User: How does a nanobody grip a helical surface where greasy side chains lie beside acidic ones? It has to cover the first kind without leaving the second stripped of water and partners. My target is the flagellar secretion chaperone FliS from Paenibacillaceae.

Target sequence: MIYSPYQKYQQAQAQTASKSKLLIMLYDGAIRFVKAGIEGIEERNYEKANNNLCKAQAIIHELISSLNFDYPISKELLTMYEYMLHCLIESNIRKNKEKAEEALEYIVDLRETWMQVTKMPGAVGEA

Starting nanobody: QVQLVESGGGLVQPGRSLRLSCAASGYTGTLRPVAWYRQAPGKQRELVASISRFGLAVYADSVKGRFTISRDNGKNTVYLQMNSLKPEDTAVYYCNVPRYDYWGQGTQVTVSS

Advisor: That depends largely on the side chains in its binding loops, CDR1, CDR2 and CDR3. Every structure and binding outcome here is a computed prediction, not a measurement. Numbering runs sequentially along each chain and follows no antibody scheme. The starting design, our current lead, has no reliably predicted position on FliS.

User: What happens to the strength of the complex if the binder takes leucine 31 to phenylalanine, serine 52 to alanine, arginine 53 to leucine and arginine 99 to tyrosine?

Advisor: It is predicted to weaken. All three loops become more hydrophobic, but the variant still has no dependable placement, so contacts cannot explain the loss.

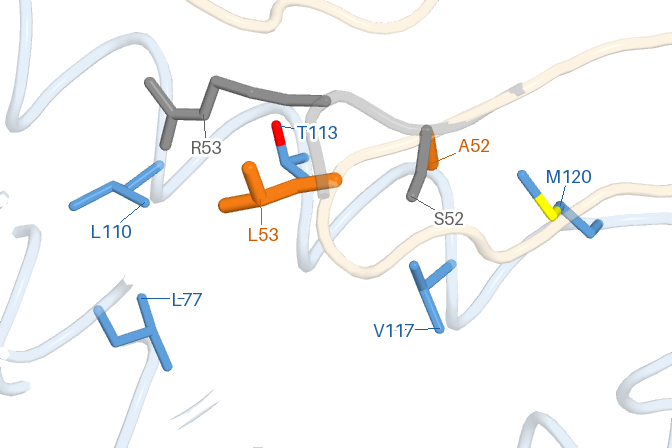
Arginine 53 to leucine and serine 52 to alanine, with the old binder overlaid on the new pose, showing old side chains in gray, new ones in orange and target residues, including Leu77, Leu110 and Thr113, in blue. Only one of the repeated predictions is pictured each time, with dashes for its possible hydrogen bonds; some don't hold up in repeat predictions, and the text doesn't count them.

User: Does valine 58 to proline hurt binding?

Advisor: No, predicted binding is essentially unchanged. Proline restricts the backbone at this CDR2 position, but the docking is uncertain with either residue. The lead keeps valine.

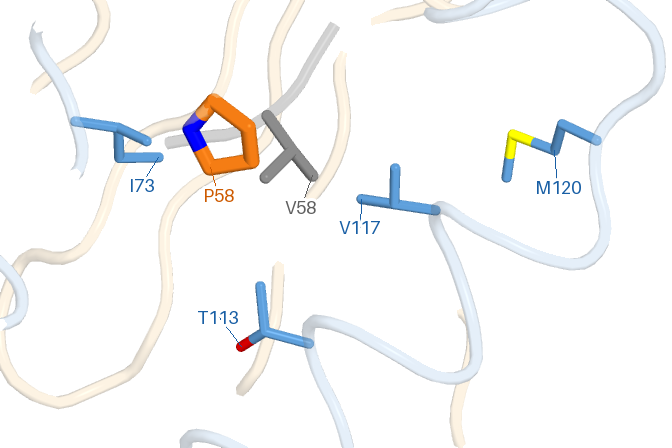
Valine 58 to proline, with target Ile73, Thr113, Val117 and Met120.

User: Rate this combination: alanine 35 to phenylalanine, arginine 53 to histidine, glycine 55 to lysine and valine 58 to asparagine.

Advisor: Most likely harmful, by the prediction. It adds bulk in CDR1 and removes a flexible glycine from CDR2, but with no trustworthy pose, no single mutation can be blamed.

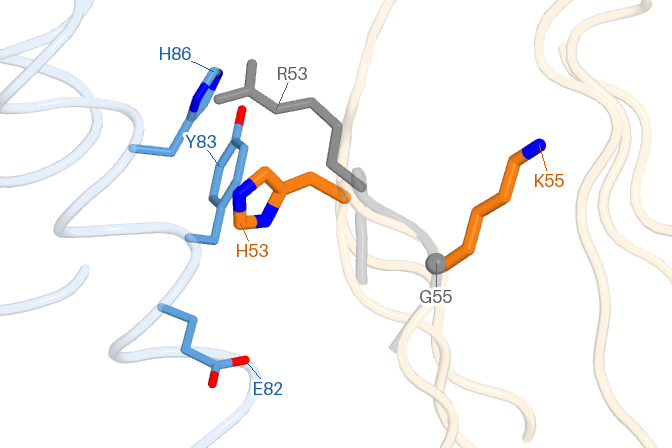
Arginine 53 to histidine and glycine 55 to lysine, the old binder overlaid on the new pose, with target Glu82, Tyr83 and His86.

User: Can you tell me whether arginine 53 to asparagine, alanine 57 to phenylalanine, tyrosine 59 to phenylalanine and proline 98 to valine damage the interface?

Advisor: Yes, binding is expected to suffer. These CDR2 and CDR3 mutations remove a charge and add nonpolar surface, yet no clear interface emerges.

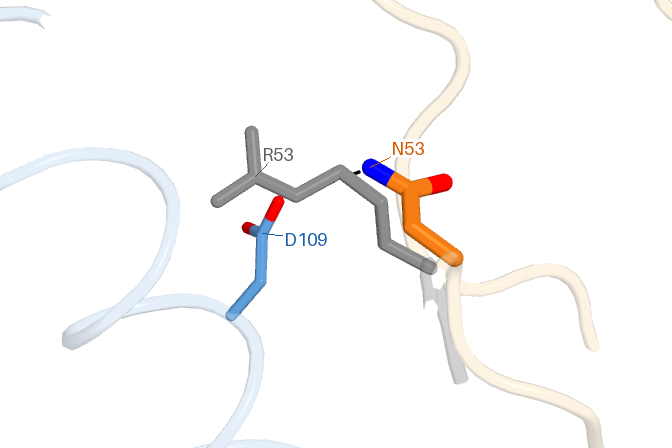
Arginine 53 to asparagine, the old binder overlaid on the new pose, with target Asp109.

User: What does serine 52 to asparagine do to the complex?

Advisor: It weakens it in the model. This CDR2 side chain stays polar but grows, so the position may prefer something small, though there are no reliable contacts to confirm that.

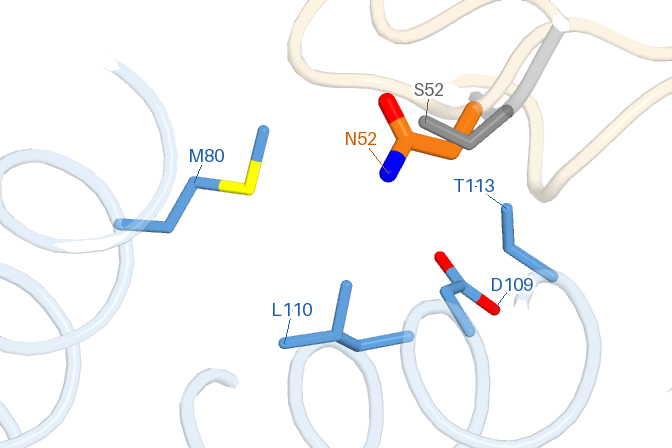
Serine 52 to asparagine, with target Met80, Asp109, Leu110 and Thr113.

User: Does phenylalanine 54 to arginine hurt?

Advisor: Yes, it hurts predicted binding, and the placement stays unresolved. A positive charge might seem suited to an acidic surface, but here it does not make up for the CDR2 ring it replaces.

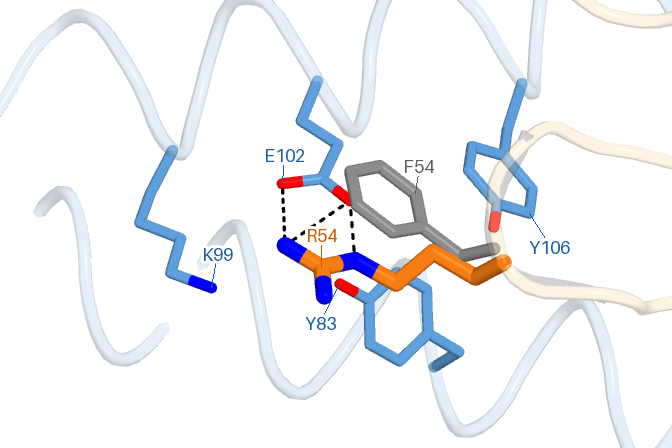
Phenylalanine 54 to arginine, the old binder overlaid on the new pose, with target Tyr83, Glu102 and Tyr106.

User: How would you rate phenylalanine 54 to asparagine?

Advisor: Probably harmful to modelled binding. A small neutral amide also falls short of phenylalanine, hinting that the ring matters, although neither design docks convincingly.

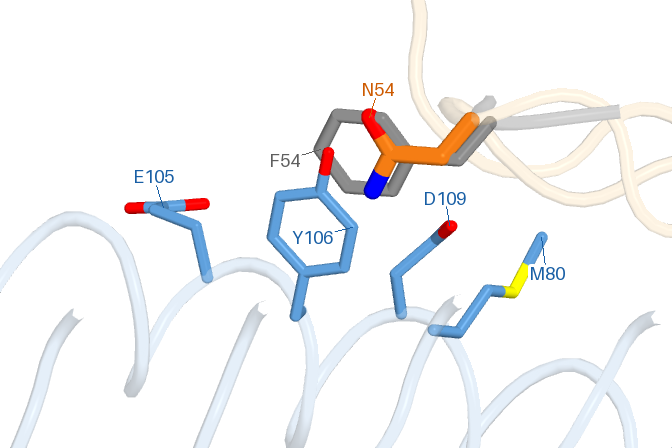
Phenylalanine 54 to asparagine, with target Glu105, Tyr106 and Asp109.

User: Would serine 50 to threonine, arginine 53 to valine, phenylalanine 54 to leucine and valine 58 to leucine damage the interface?

Advisor: Yes, predicted binding likely suffers. A more aliphatic CDR2 still finds no definite seat on FliS, so the cause remains open.

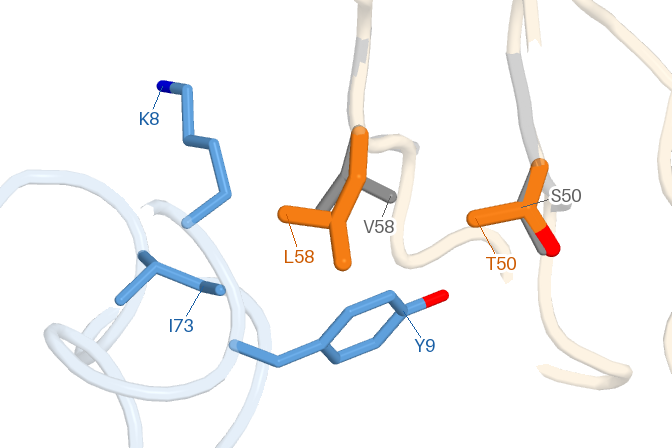
Valine 58 to leucine and serine 50 to threonine, the old binder overlaid on the new pose, with target Lys8, Tyr9 and Ile73.

User: What do serine 50 to glycine, arginine 53 to glutamate, phenylalanine 54 to leucine and proline 98 to isoleucine do to binding strength?

Advisor: They are predicted to lower it. Glutamate could be unwelcome near the target's acids, but that is conjecture without a credible pose. The starting design remains the current lead.

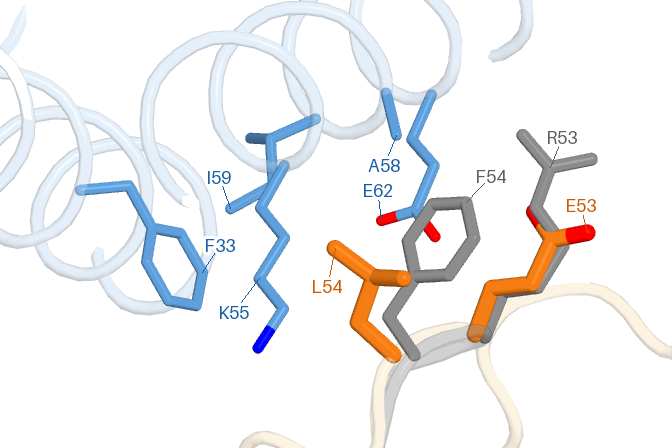
Phenylalanine 54 to leucine and arginine 53 to glutamate, the old binder overlaid on the new pose, with target Phe33, Lys55, Ile59 and Glu62.

User: Does proline 33 to asparagine hurt binding?

Advisor: No, it is predicted to help, and this variant becomes the current lead. The nanobody now adopts a defined pose, with Asn33 in CDR1 just grazing target Glu112 and Thr113. Such light contact hardly explains the gain, which may come indirectly from a change in the loop's shape.

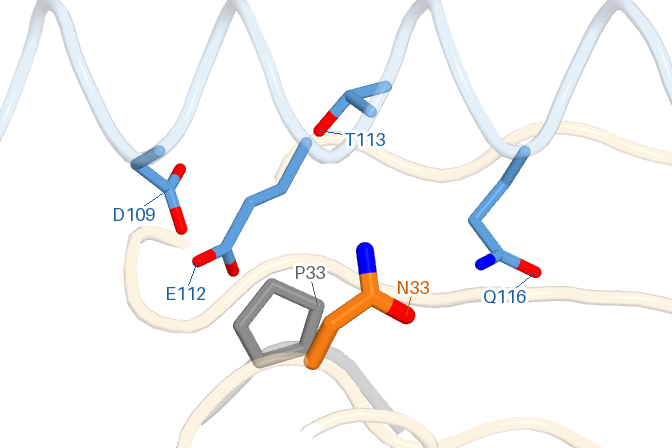
Proline 33 to asparagine, with target Asp109, Glu112, Thr113 and Gln116.

User: Rate asparagine 33 to phenylalanine on that lead.

Advisor: Most likely very harmful, according to the model. The light touch on target Glu112 and Thr113 gives way to uncertainty about the whole pose. A large ring may not fit so close to the helix. Asn33 stays.

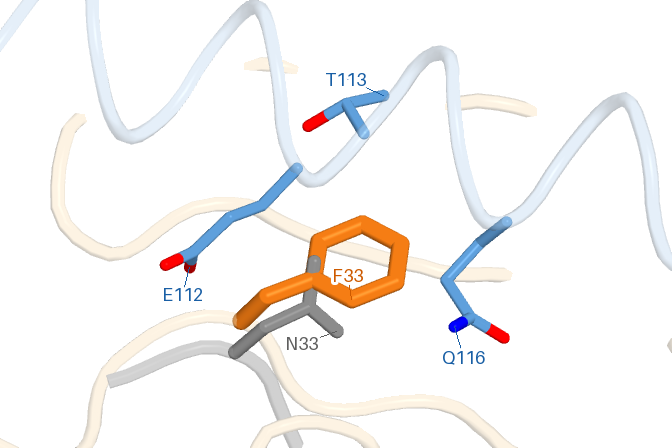
Asparagine 33 to phenylalanine, with target Glu112, Thr113 and Gln116.

User: Can you tell me whether serine 50 to histidine damages the interface?

Advisor: No damage is predicted; binding likely holds. Ser50 in CDR2 only brushes target Gln116 and Met120, whereas histidine rests against Thr113 and Gln116. Binder Asn33 and Pro98 also settle against target Glu112, and binder Arg53 against Asp109. However, binder Arg99 loses its salt bridge to Glu112. The gains and the loss plausibly cancel, and the lead keeps serine.

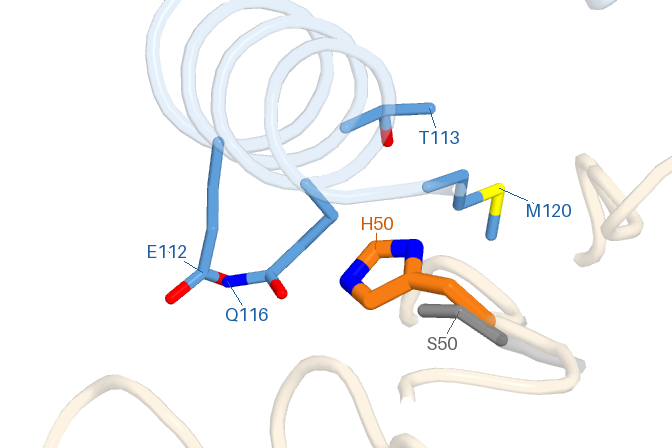
Serine 50 to histidine, with target Glu112, Thr113, Gln116 and Met120.

User: What does phenylalanine 54 to isoleucine do to the complex?

Advisor: It greatly weakens the predicted complex. In the current lead, the ring lies against target Glu105, Tyr106 and Asp109; with isoleucine, the nanobody can no longer be placed reliably. Hydrophobicity alone seems insufficient, perhaps because a branched chain cannot reproduce a flat face.

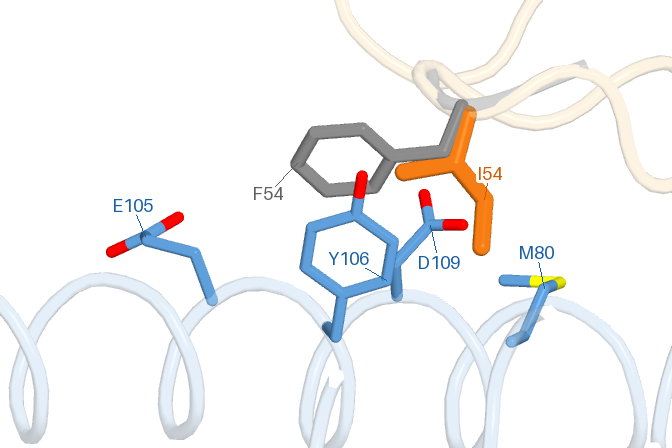
Phenylalanine 54 to isoleucine, the variant overlaid on the earlier pose, with target Glu105, Tyr106 and Asp109.

User: Does threonine 30 to isoleucine hurt?

Advisor: No, it improves computed binding, and Ile30 joins Asn33 in the current lead. Neither threonine nor isoleucine keeps a consistent hold on FliS from this CDR1 position, so the contacts do not explain the improvement.

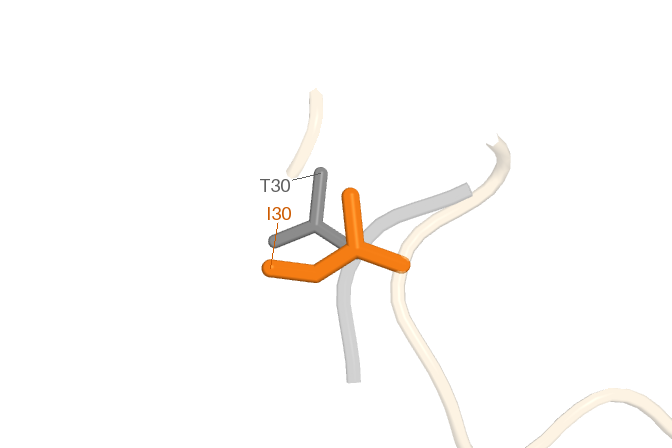
Threonine 30 to isoleucine, with no target residue near enough to be drawn.

User: Rate serine 50 to glutamine, serine 52 to lysine, valine 58 to leucine and arginine 99 to lysine together.

Advisor: Very harmful, the prediction suggests. In the lead, binder Ser50 meets target Gln116, Ser52 hydrogen-bonds to Asp109, Val58 sits against Thr113, Val117 and Met120, and Arg99 in CDR3 forms a salt bridge with Glu112. The variant has no dependable pose. Three larger CDR2 side chains may crowd the helix, but their effects cannot be separated from each other or from the arginine's loss.

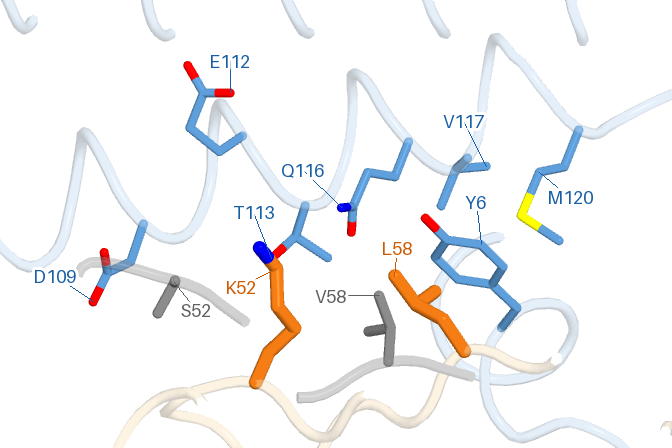
Valine 58 to leucine and serine 52 to lysine, with target Asp109, Thr113, Val117 and Met120.

User: Would arginine 32 to threonine, arginine 53 to tyrosine, leucine 56 to isoleucine and arginine 99 to lysine damage the interface?

Advisor: Yes, binding is expected to suffer badly. Binder Arg32 and Arg53 form salt bridges with target Glu105, as Arg99 does with Glu112, and all of these disappear. Instead, Thr32 touches target Asp109, Lys99 touches Val108, and Tyr53 leans on Tyr106 and Asp109, keeping the backbone hydrogen bond to Asp109. Binder Ile56 retains leucine's contacts with target Ile73, Met80 and Thr113 but not Glu76 or Leu77.

The pose also shifts. Binder Ile30 reaches target Glu105 and Tyr106, with a backbone hydrogen bond to the former, while binder Ser52 loses its hydrogen bond to Asp109 and Phe54 leaves Glu105 and Asp109. Lost charge pairing and poorer hydrophobic coverage could both contribute. The lead is unchanged.

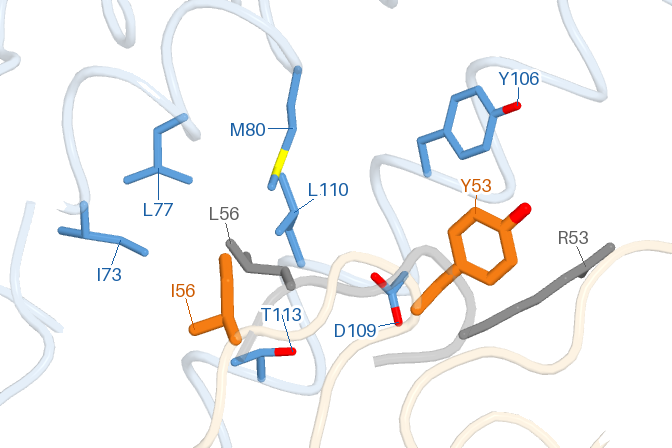
Leucine 56 to isoleucine and arginine 53 to tyrosine, with target Ile73, Leu77, Met80, Tyr106 and Asp109.

User: What do asparagine 33 to proline, serine 50 to isoleucine, arginine 53 to tyrosine and phenylalanine 54 to histidine do to the strength of the complex?

Advisor: They are predicted to strengthen it greatly, making this variant the current lead. Binder Pro33 presses against target Glu112 and Thr113, which asparagine only skims. Ile50 covers target Thr113 as well as Gln116. Tyr53 gives up the salt bridge to target Glu105, and His54 also leaves Glu105 while staying against Tyr106 and Asp109. Both keep their backbone hydrogen bonds to Asp109.

Nearby, binder Ser52 gains contact with target Thr113 as Leu56 and Val58 lose it, and Leu56 now reaches target Leu110 and Trp114. A closer nonpolar fit may outweigh the lost salt bridge, but no mutation earns the credit alone. Proline is less favorable than asparagine in the starting design, so its value may depend on its neighbors.

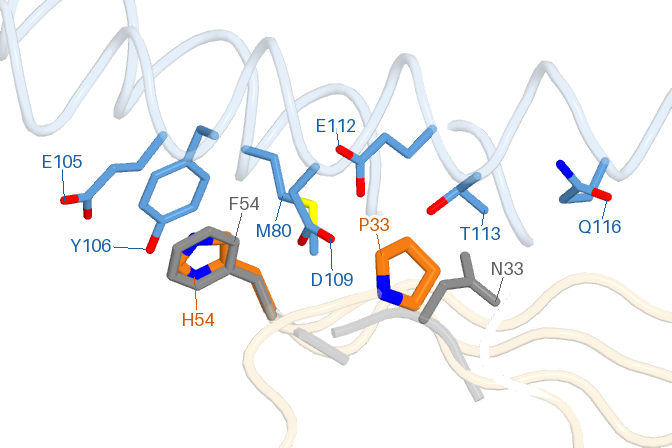
Phenylalanine 54 to histidine and asparagine 33 to proline, with target Tyr106, Asp109, Glu112 and Thr113.

User: Which design is best overall?

Advisor: That variant, which has a confidently modelled interface and far better predicted binding than the start. Its net mutations are threonine 30 to isoleucine, serine 50 to isoleucine, arginine 53 to tyrosine and phenylalanine 54 to histidine, since position 33 is proline again.

Final nanobody: QVQLVESGGGLVQPGRSLRLSCAASGYTGILRPVAWYRQAPGKQRELVAIISYHGLAVYADSVKGRFTISRDNGKNTVYLQMNSLKPEDTAVYYCNVPRYDYWGQGTQVTVSS

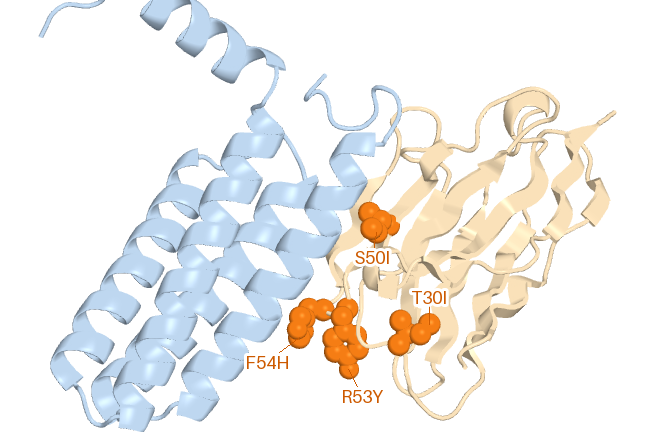
The whole final complex, with the target pale blue, the binder pale orange and side chains that differ from the start as orange spheres.

User: So what does this target want from a binder?

Advisor: The predictions favor a CDR2 that serves both the greasy and the acidic parts of the site. Aliphatic side chains supply the cover: binder Leu56 on target Ile73, Leu77, Met80, Leu110 and Trp114, binder Val58 on Trp114, Val117 and Met120, and binder Ile50 on Thr113 and Gln116. Target Asp109 takes hydrogen bonds from the binder's small Ser52 and through backbone contacts at positions 53 and 54, with a flat ring at 54 lying against target Tyr106.

Around that core, the binder's compact Pro33 meets target Glu112 and Thr113, its positive Arg99 pairs with Glu112, and its Pro98 touches Gln116. The framework extends the interface, with binder Leu47 on target Gln116 and Met120, Glu46 on Pro121, and Asp61 on Ala123. Binder Ile30 is favored for reasons the contacts leave unclear.

The predictions argue against a bulky ring at binder position 33, enlarging Ser52, and replacing the ring at 54 with a nonaromatic side chain. They also suggest caution about removing the salt-bridging arginines together, although that evidence comes from combined mutations, and the best design does without Arg53.